The target, a RiboL-PSP-HEPN domain-containing protein from Actinomycetes: MTSRGRAEVARRKQRLTSLFKTIDGADLSGELISHYSRYLCILTSGFVEQSVKELVTEYCRKRSSEPIQRYVGSQLKKLRNIDSEKLKQLIESFSVEWWREISEKYPDQLESIGSIATVRNNVSHGGDTGITMSTMLQYFNDACILMDKLSEVFDPE

The starting binder, a nanobody: QVQLVESGGGLVQAGGSLRLSCGASGTTFGVFIMGWYRQASGKQRELVASIGLMGTTKYADSVKGRFTISRDNAKNTVYLQMNSLKPEDTAVYYCKAILYRGGKRYDYWGQGTQVTVSS

Here is the predicted structure of the unmutated complex.
Amino acid sequence: MTSRGRAEVARRKQRLTSLFKTIDGADLSGELISHYSRYLCILTSGFVEQSVKELVTEYCRKRSSEPIQRYVGSQLKKLRNIDSEKLKQLIESFSVEWWREISEKYPDQLESIGSIATVRNNVSHGGDTGITMSTMLQYFNDACILMDKLSEVFDPE
Amino acid sequence: QVQLVESGGGLVQAGGSLRLSCGASGTTFGVFIMGWYRQASGKQRELVASIGLMGTTKYADSVKGRFTISRDNAKNTVYLQMNSLKPEDTAVYYCKAILYRGGKRYDYWGQGTQVTVSS
């Protein structure tokens, strides 16, 4: 039986993977692929944000009282458009050792999280980015790797 | 510049098999959508199979279940395994690469390799 946090991350990952596959290899104009790549970046940012929140919520649900869970929930509501610095602050608030391991072993994945957040900000303010489909796939793969690691940390088994 | 070189074509009896290869030089292979097209004498060039960046494959209805496209990005090579060949499969087979960059699409073609399927 998969725990609630892991199950939710897996469900969101599967949904987003399916969207990437839908346009993978499609015979589309460069303009349409560019539009879809920006859209997929927004969705990937949301995937990271929601996955982190679900994993932390599940961690606290299993290990703390209801008043603490409510407090943590209120802090998670303030967390938007997660980049590597916001993730650092969150993880270090639980354990400096956890962040040290993640930052030492997953530097490329953390860089991609930052890049996703930057691109999302540009798109949300009406900016036109030059992001390619291959770059977006790289960012999504890195996000998946990092969320799988966070699943091990916050929702073991 | 991208250069695509096909190999593996030839003469084969109906029911036989061939494996086509397409090697790419002068670039990083993994950023291209790859495909195989064919053109029979007097007919239009048609898509046979394609493979995307995530390995998503598409096939023409006429070859589904008989042909398999695959890629090896480390070797800069795309393959077309053709089984249960029919005389109707006789054509020149072309490798194609599609690159999306800067909101534009770039198509690159190989020179083609002849496949002839005899009765």

The site on the target includes a helical stretch carrying Phe20, Lys21, Asp24 and Gly25, a loop from Ala26 to Ser29, and a helix from Gly30 to Arg38. Beside them, a loop from Asp128 to Thr132 leads into helical Met133, Ser134 and Leu137. Numbering is sequential along each chain and follows no antibody scheme.

All structures and binding outcomes here are computed estimates, and none has been measured. Each design is compared with the reference, the best design so far, which is initially the starting nanobody.

Which way does predicted binding move with L53V? The binder's Leu53, in CDR2, rests against target Met133, Ser134 and Leu137, and its backbone hydrogen-bonds to Asp24.

It deteriorates, and the complex cannot be modelled reliably. Valine is shorter and branches close to the backbone, so it may not reach this largely nonpolar patch.

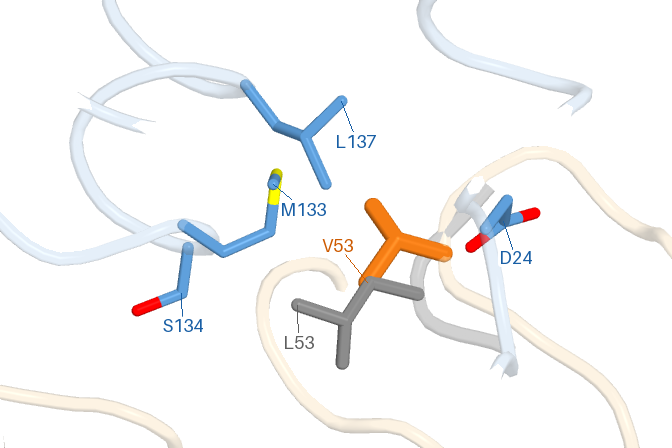
L53V beside target Asp24, Met133, Ser134 and Leu137, with the old side chain gray, the new one orange and target residues blue. The close-ups each come from a single predicted structure, whose polar contacts are dashed; a bond that most other predictions lack is treated as absent in the text.

Does predicted binding rise after Y100W? The binder's Tyr100, in CDR3, hydrogen-bonds to the backbone of target Leu28 and lies against Leu28, Ser29, Gly30 and Ile33.

No, it falls, and the binder's placement becomes uncertain. Tryptophan is still aromatic, but its larger ring probably cannot reproduce tyrosine's fit and hydrogen bond.

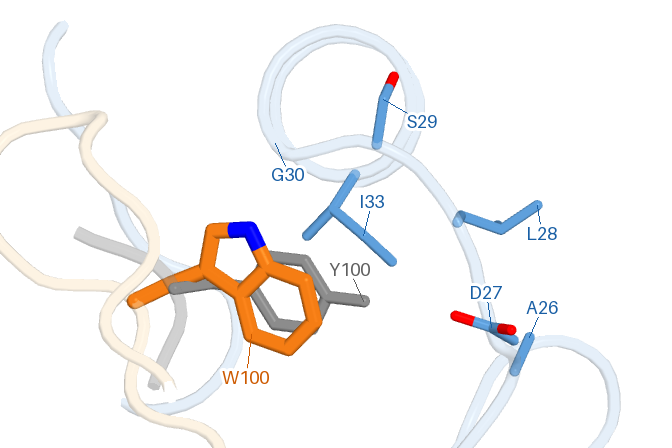
Y100W laid onto the reference's pose, with target Ala26 to Gly30 and Ile33.

Is I33Y/S50G/G52P/R101H predicted to damage binding? The binder's Ile33, in CDR1, contacts target Gly25. Its Ser50 has no consistent partner, Gly52 grazes target Asp24 and Gly25, and Arg101 grazes target Thr132.

It is; predicted binding suffers badly, and no trustworthy arrangement emerges. Proline could distort CDR2, or tyrosine could crowd the target, but no single substitution can be blamed.

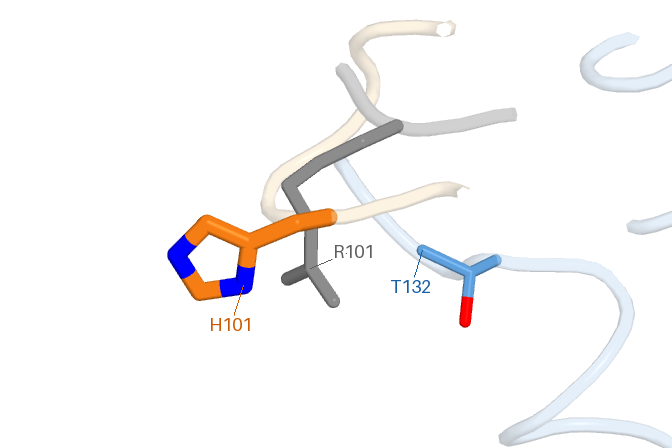
R101H laid onto the reference's pose, near target Thr132.

Is modelled binding stronger or weaker with G30K? The binder's Gly30, in CDR1, makes no lasting contact with the target.

Much stronger, and this design becomes the reference. Lys30 makes no lasting contact either, so the contacts do not explain the gain. Replacing glycine may steady the loop, or the positive charge may suit a site with several acidic residues.

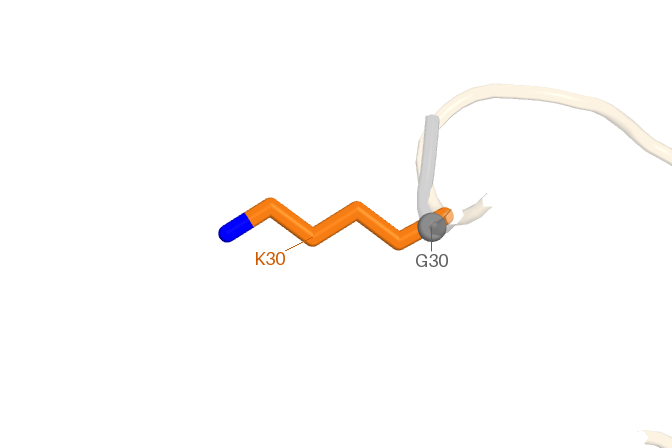
G30K, with no target residue near enough to be drawn.

Is G52K/K58S/Y100D/G103K a predicted gain, a loss or neutral? The binder's Gly52 and Lys58 skim the target around Asp24 and Gly25, and its Gly103 now only brushes target Gly30, Glu31 and Ser34. Tyr100 holds target Leu28, Gly30 and Ile33.

A large loss, with no dependable model of the complex. Trading an aromatic ring for a short acid near target Asp27 is a plausible cause, though the other substitutions may contribute.

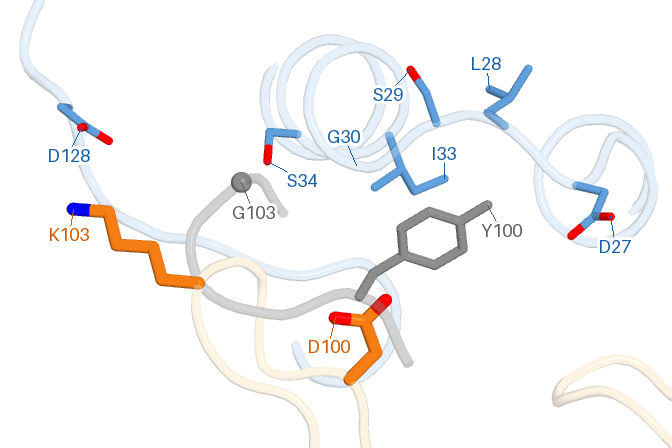
Y100D and G103K, with target Asp27 to Gly30, Ile33, Ser34 and Asp128.

What happens to predicted binding with Y100F? This removes only the hydroxyl from the binder's Tyr100, which hydrogen-bonds to the backbone of target Leu28.

It deteriorates sharply, and the binder no longer settles convincingly on the target. Since the ring is unchanged, the hydroxyl's hydrogen bond is probably important for positioning CDR3.

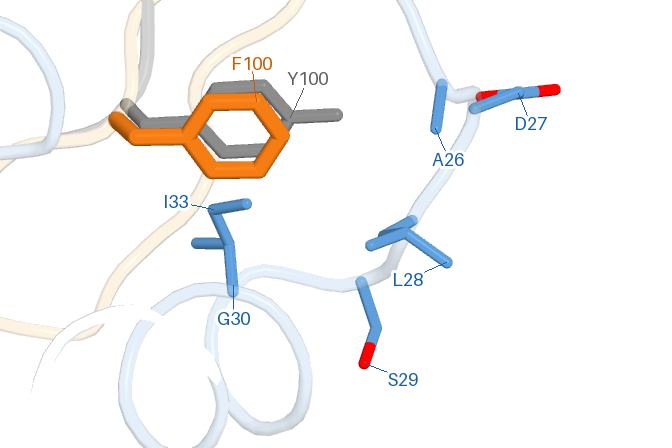
Y100F, with target Ala26 to Gly30 and Ile33.

Does computed binding go up with Y100H, which puts a smaller, polar ring where the binder's tyrosine meets target Leu28, Gly30 and Ile33?

No, it falls steeply. His100 keeps only the contact with target Ile33. Histidine can form hydrogen bonds, but seems too short to reach the Leu28 backbone while covering the same surface.

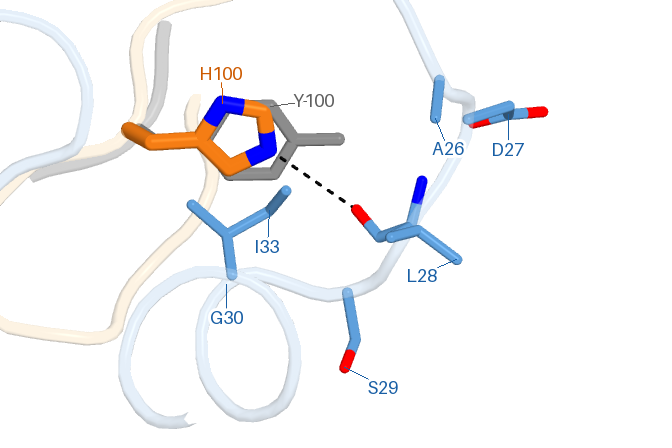
Y100H, with target Ala26 to Gly30 and Ile33.

Is L53K expected to harm binding? In the reference, the binder's Leu53 sits against target Ser134 and Leu137, with its backbone bonded to Asp24.

It is; predicted binding suffers greatly. Lys53 keeps the backbone hydrogen bond but loses the packing, and the binder's Val31 also leaves target Ser134. Lysine has the length, but its charged tip probably suits this patch poorly.

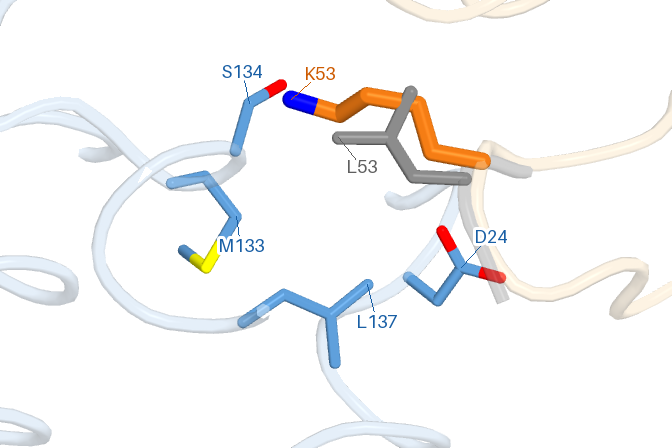
L53K, with target Asp24, Met133, Ser134 and Leu137.

Does G55T make predicted binding stronger or weaker? The binder's Gly55, in CDR2, only grazes target Asp24.

Neither; it is about equal, and the reference stays. Thr55 is just as marginal a contact, suggesting room for a small side chain but little for it to grip.

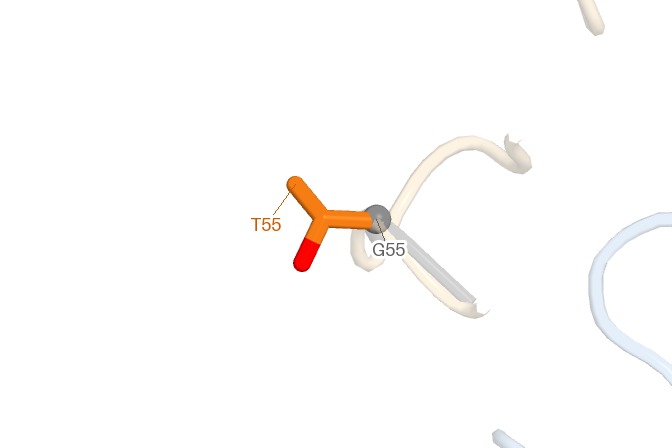
G55T, with no target residue within drawing range.

Does V31P/L99R/G103S/K104R count as a predicted gain, a loss or neutral? The binder's Val31 leans on target Ser134, and its Leu99 has no regular partner. Gly103 brushes target Gly30, Glu31 and Ser34, and Lys104 brushes target Gly30.

A loss. Ser103 forms a backbone hydrogen bond with target Glu31, but Pro31 scarcely reaches Ser134. Arg99 finds no partner and Arg104 remains peripheral. Lost packing or altered loop shapes could be responsible, but the effects cannot be separated.

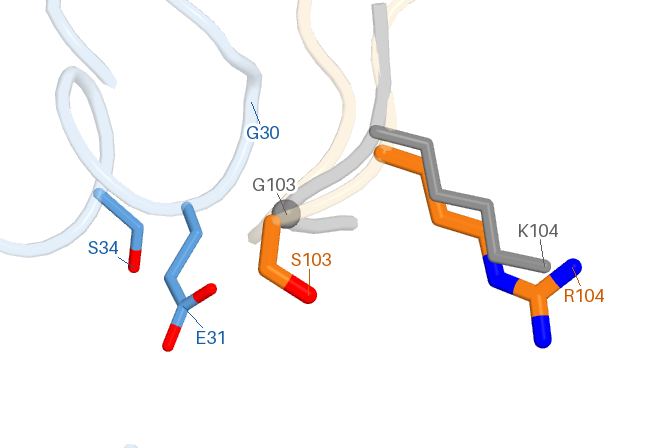
G103S and K104R, with target Gly30, Glu31 and Ser34.

In which direction does L53A shift modelled binding? It cuts the binder's leucine, which contacts target Ser134 and Leu137, down to a methyl group.

Far downward, leaving the binding geometry unresolved. Together with valine and lysine, this suggests that the position needs both reach and nonpolar character.

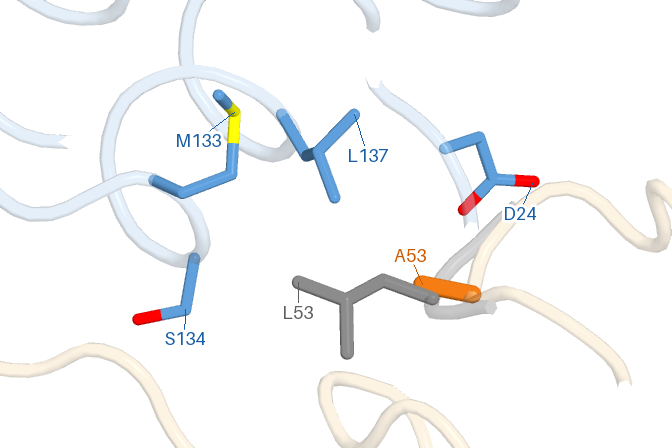
L53A, with target Asp24, Met133, Ser134 and Leu137.

Is binding predicted to rise after G103W? The binder's Gly103, in CDR3, makes only glancing contact with target Gly30, Glu31 and Ser34.

Yes, it rises, and this design becomes the reference. Trp103 lies against target Glu31, Ser34, His35, Arg38, Asp128, Thr129 and Gly130. It hydrogen-bonds to the Asp128 backbone, and its own backbone pairs with that of Glu31. The broad ring appears to fill space between helix and loop that glycine leaves empty.

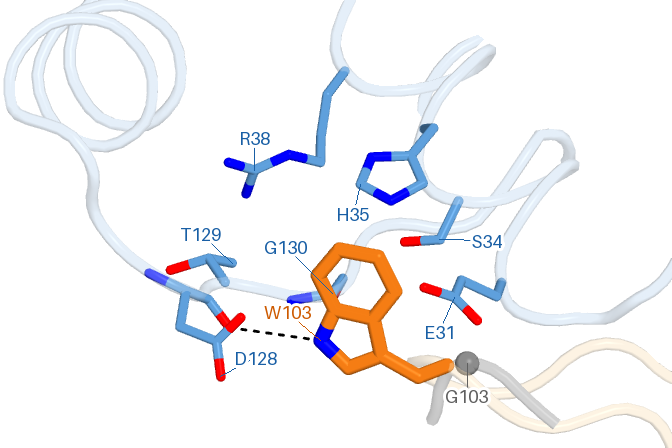
G103W, with target Glu31, Ser34, His35, Arg38 and Asp128 to Gly130.

Does I33K damage predicted binding? The binder's Ile33 rests on target Gly25.

It doesn't; predicted binding is stable, and the substitution is not kept. Lys33 hydrogen-bonds to the backbone of target Ala26, while the binder's Tyr100 loses its own bond to that backbone. The binder's Leu53, Thr56 and Gly102 gain contacts, but Trp103 slips from target Thr129 and Gly130. These changes may cancel out.

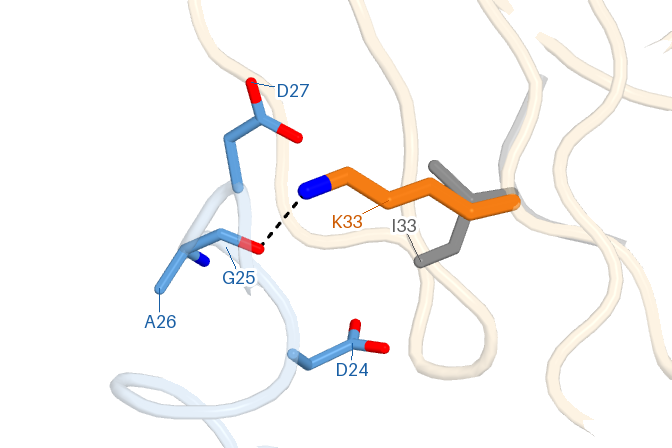
I33K, with target Asp24 to Asp27.

Is the R105Y design predicted to bind more strongly or more weakly? The binder's Arg105, in CDR3, forms a salt bridge with target Asp27 and a hydrogen bond to the Leu28 backbone.

Much more weakly, and its position on the target is in doubt. Uncharged tyrosine cannot form the salt bridge, which likely helps fasten CDR3 to this loop.

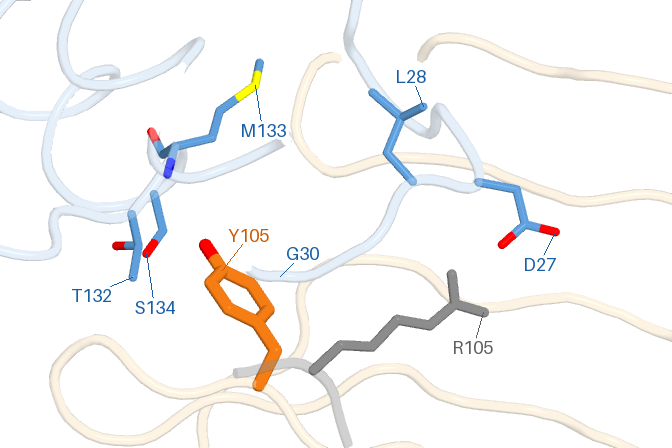
R105Y laid onto the reference's pose, with target Asp27, Leu28, Gly30 and Thr132 to Ser134.

Is I33K/K58N/G102P/K104R a computed gain, a loss or neutral? The binder's Ile33 contacts target Gly25, and its Lys58 now has no persistent partner. Gly102 skims target Gly30, Ser34 and Gly130 to Thr132, and Lys104 skims target Gly30.

A gain, and all four substitutions enter the reference. Lys33 and Asn58 hydrogen-bond to the backbones of target Ala26 and Gly25, respectively. Pro102 nestles against target Gly130 and Thr132, while Arg104 stays peripheral. Nearby contacts shift too, with Trp103 gaining a backbone hydrogen bond to target Ser34. Proline may stiffen CDR3 as well as add packing, but its share is not isolated, and I33K alone was neutral.

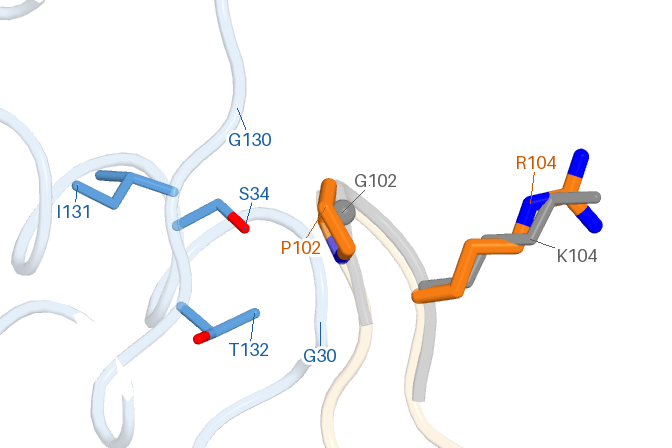
G102P and K104R, with target Gly30, Ser34 and Gly130 to Thr132.

Which way does V31M/L53M/N58Q/R101K move predicted binding? The binder's Val31 contacts target Ser134, and its Leu53 contacts Ser134 and Leu137. Asn58 bonds to the backbone of target Gly25, and Arg101 grazes target Ser34 and Thr132.

Neither way, so the reference stands. Met31 and Met53 preserve the packing, and Met53 also reaches target Met133, consistent with a need for a long nonpolar side chain. Gln58 loses the bond to target Gly25, but the binder's Lys33 picks one up, perhaps compensating. Lys101 remains marginal.

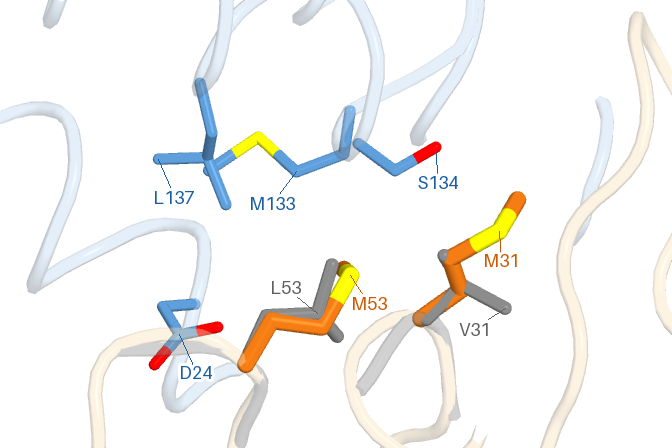
L53M and V31M, with target Asp24, Met133, Ser134 and Leu137.

Does modelled binding rise after R104K, which restores lysine where the binder's Arg104 brushes target Gly30?

No, it stays flat, and the reference keeps arginine. Lysine makes the same faint contact, so K104R probably contributed little to the earlier combined gain.

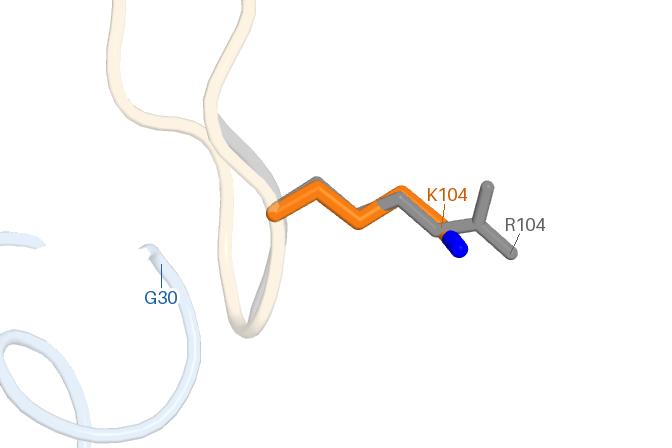
R104K beside target Gly30.

The best design overall carries G30K/I33K/K58N/G102P/G103W/K104R. It is predicted to bind far better than the starting nanobody, and its interface is modelled with confidence.

Its sequence: QVQLVESGGGLVQAGGSLRLSCGASGTTFKVFKMGWYRQASGKQRELVASIGLMGTTNYADSVKGRFTISRDNAKNTVYLQMNSLKPEDTAVYYCKAILYRPWRRYDYWGQGTQVTVSS

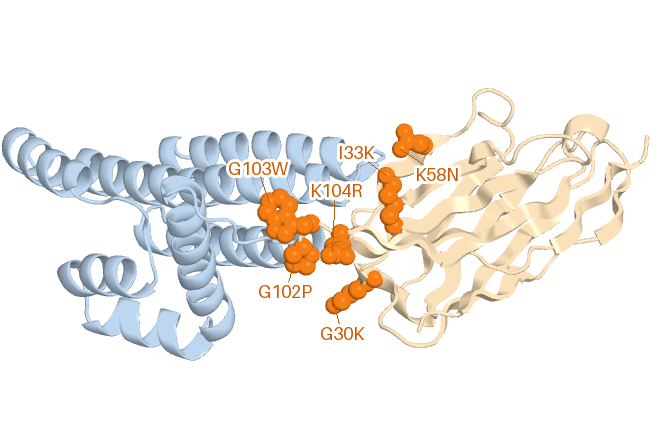
The final complex, with the target pale blue, the binder pale orange and side chains that differ from the start as orange spheres.

What does this target want from a binder? In CDR3, the predictions favor tyrosine at 100, with its ring on target Leu28, Gly30 and Ile33 and its hydroxyl available to the Leu28 backbone. They favor arginine at 105 for target Asp27, and tryptophan at 103 between the target's Glu31 to Arg38 stretch and its Asp128 loop.

In CDR2, they favor a long nonpolar side chain at 53 against target Ser134 and Leu137: leucine, or methionine, which is tolerated alongside other substitutions. The binder's Met54 covers target Phe20, Lys21 and Leu137, and joins Leu53 and Thr56 in hydrogen-bonding to Asp24, though positions 54 and 56 were never varied.

Lysine at binder position 30 is strongly favored despite making no steady contact. Lys33, Asn58 and Pro102 are supported as a group, while positions 55 and 104 accept the modest changes tried. The predictions argue against shortening or charging position 53, replacing Tyr100 even with another aromatic residue, and giving up Arg105's salt bridge.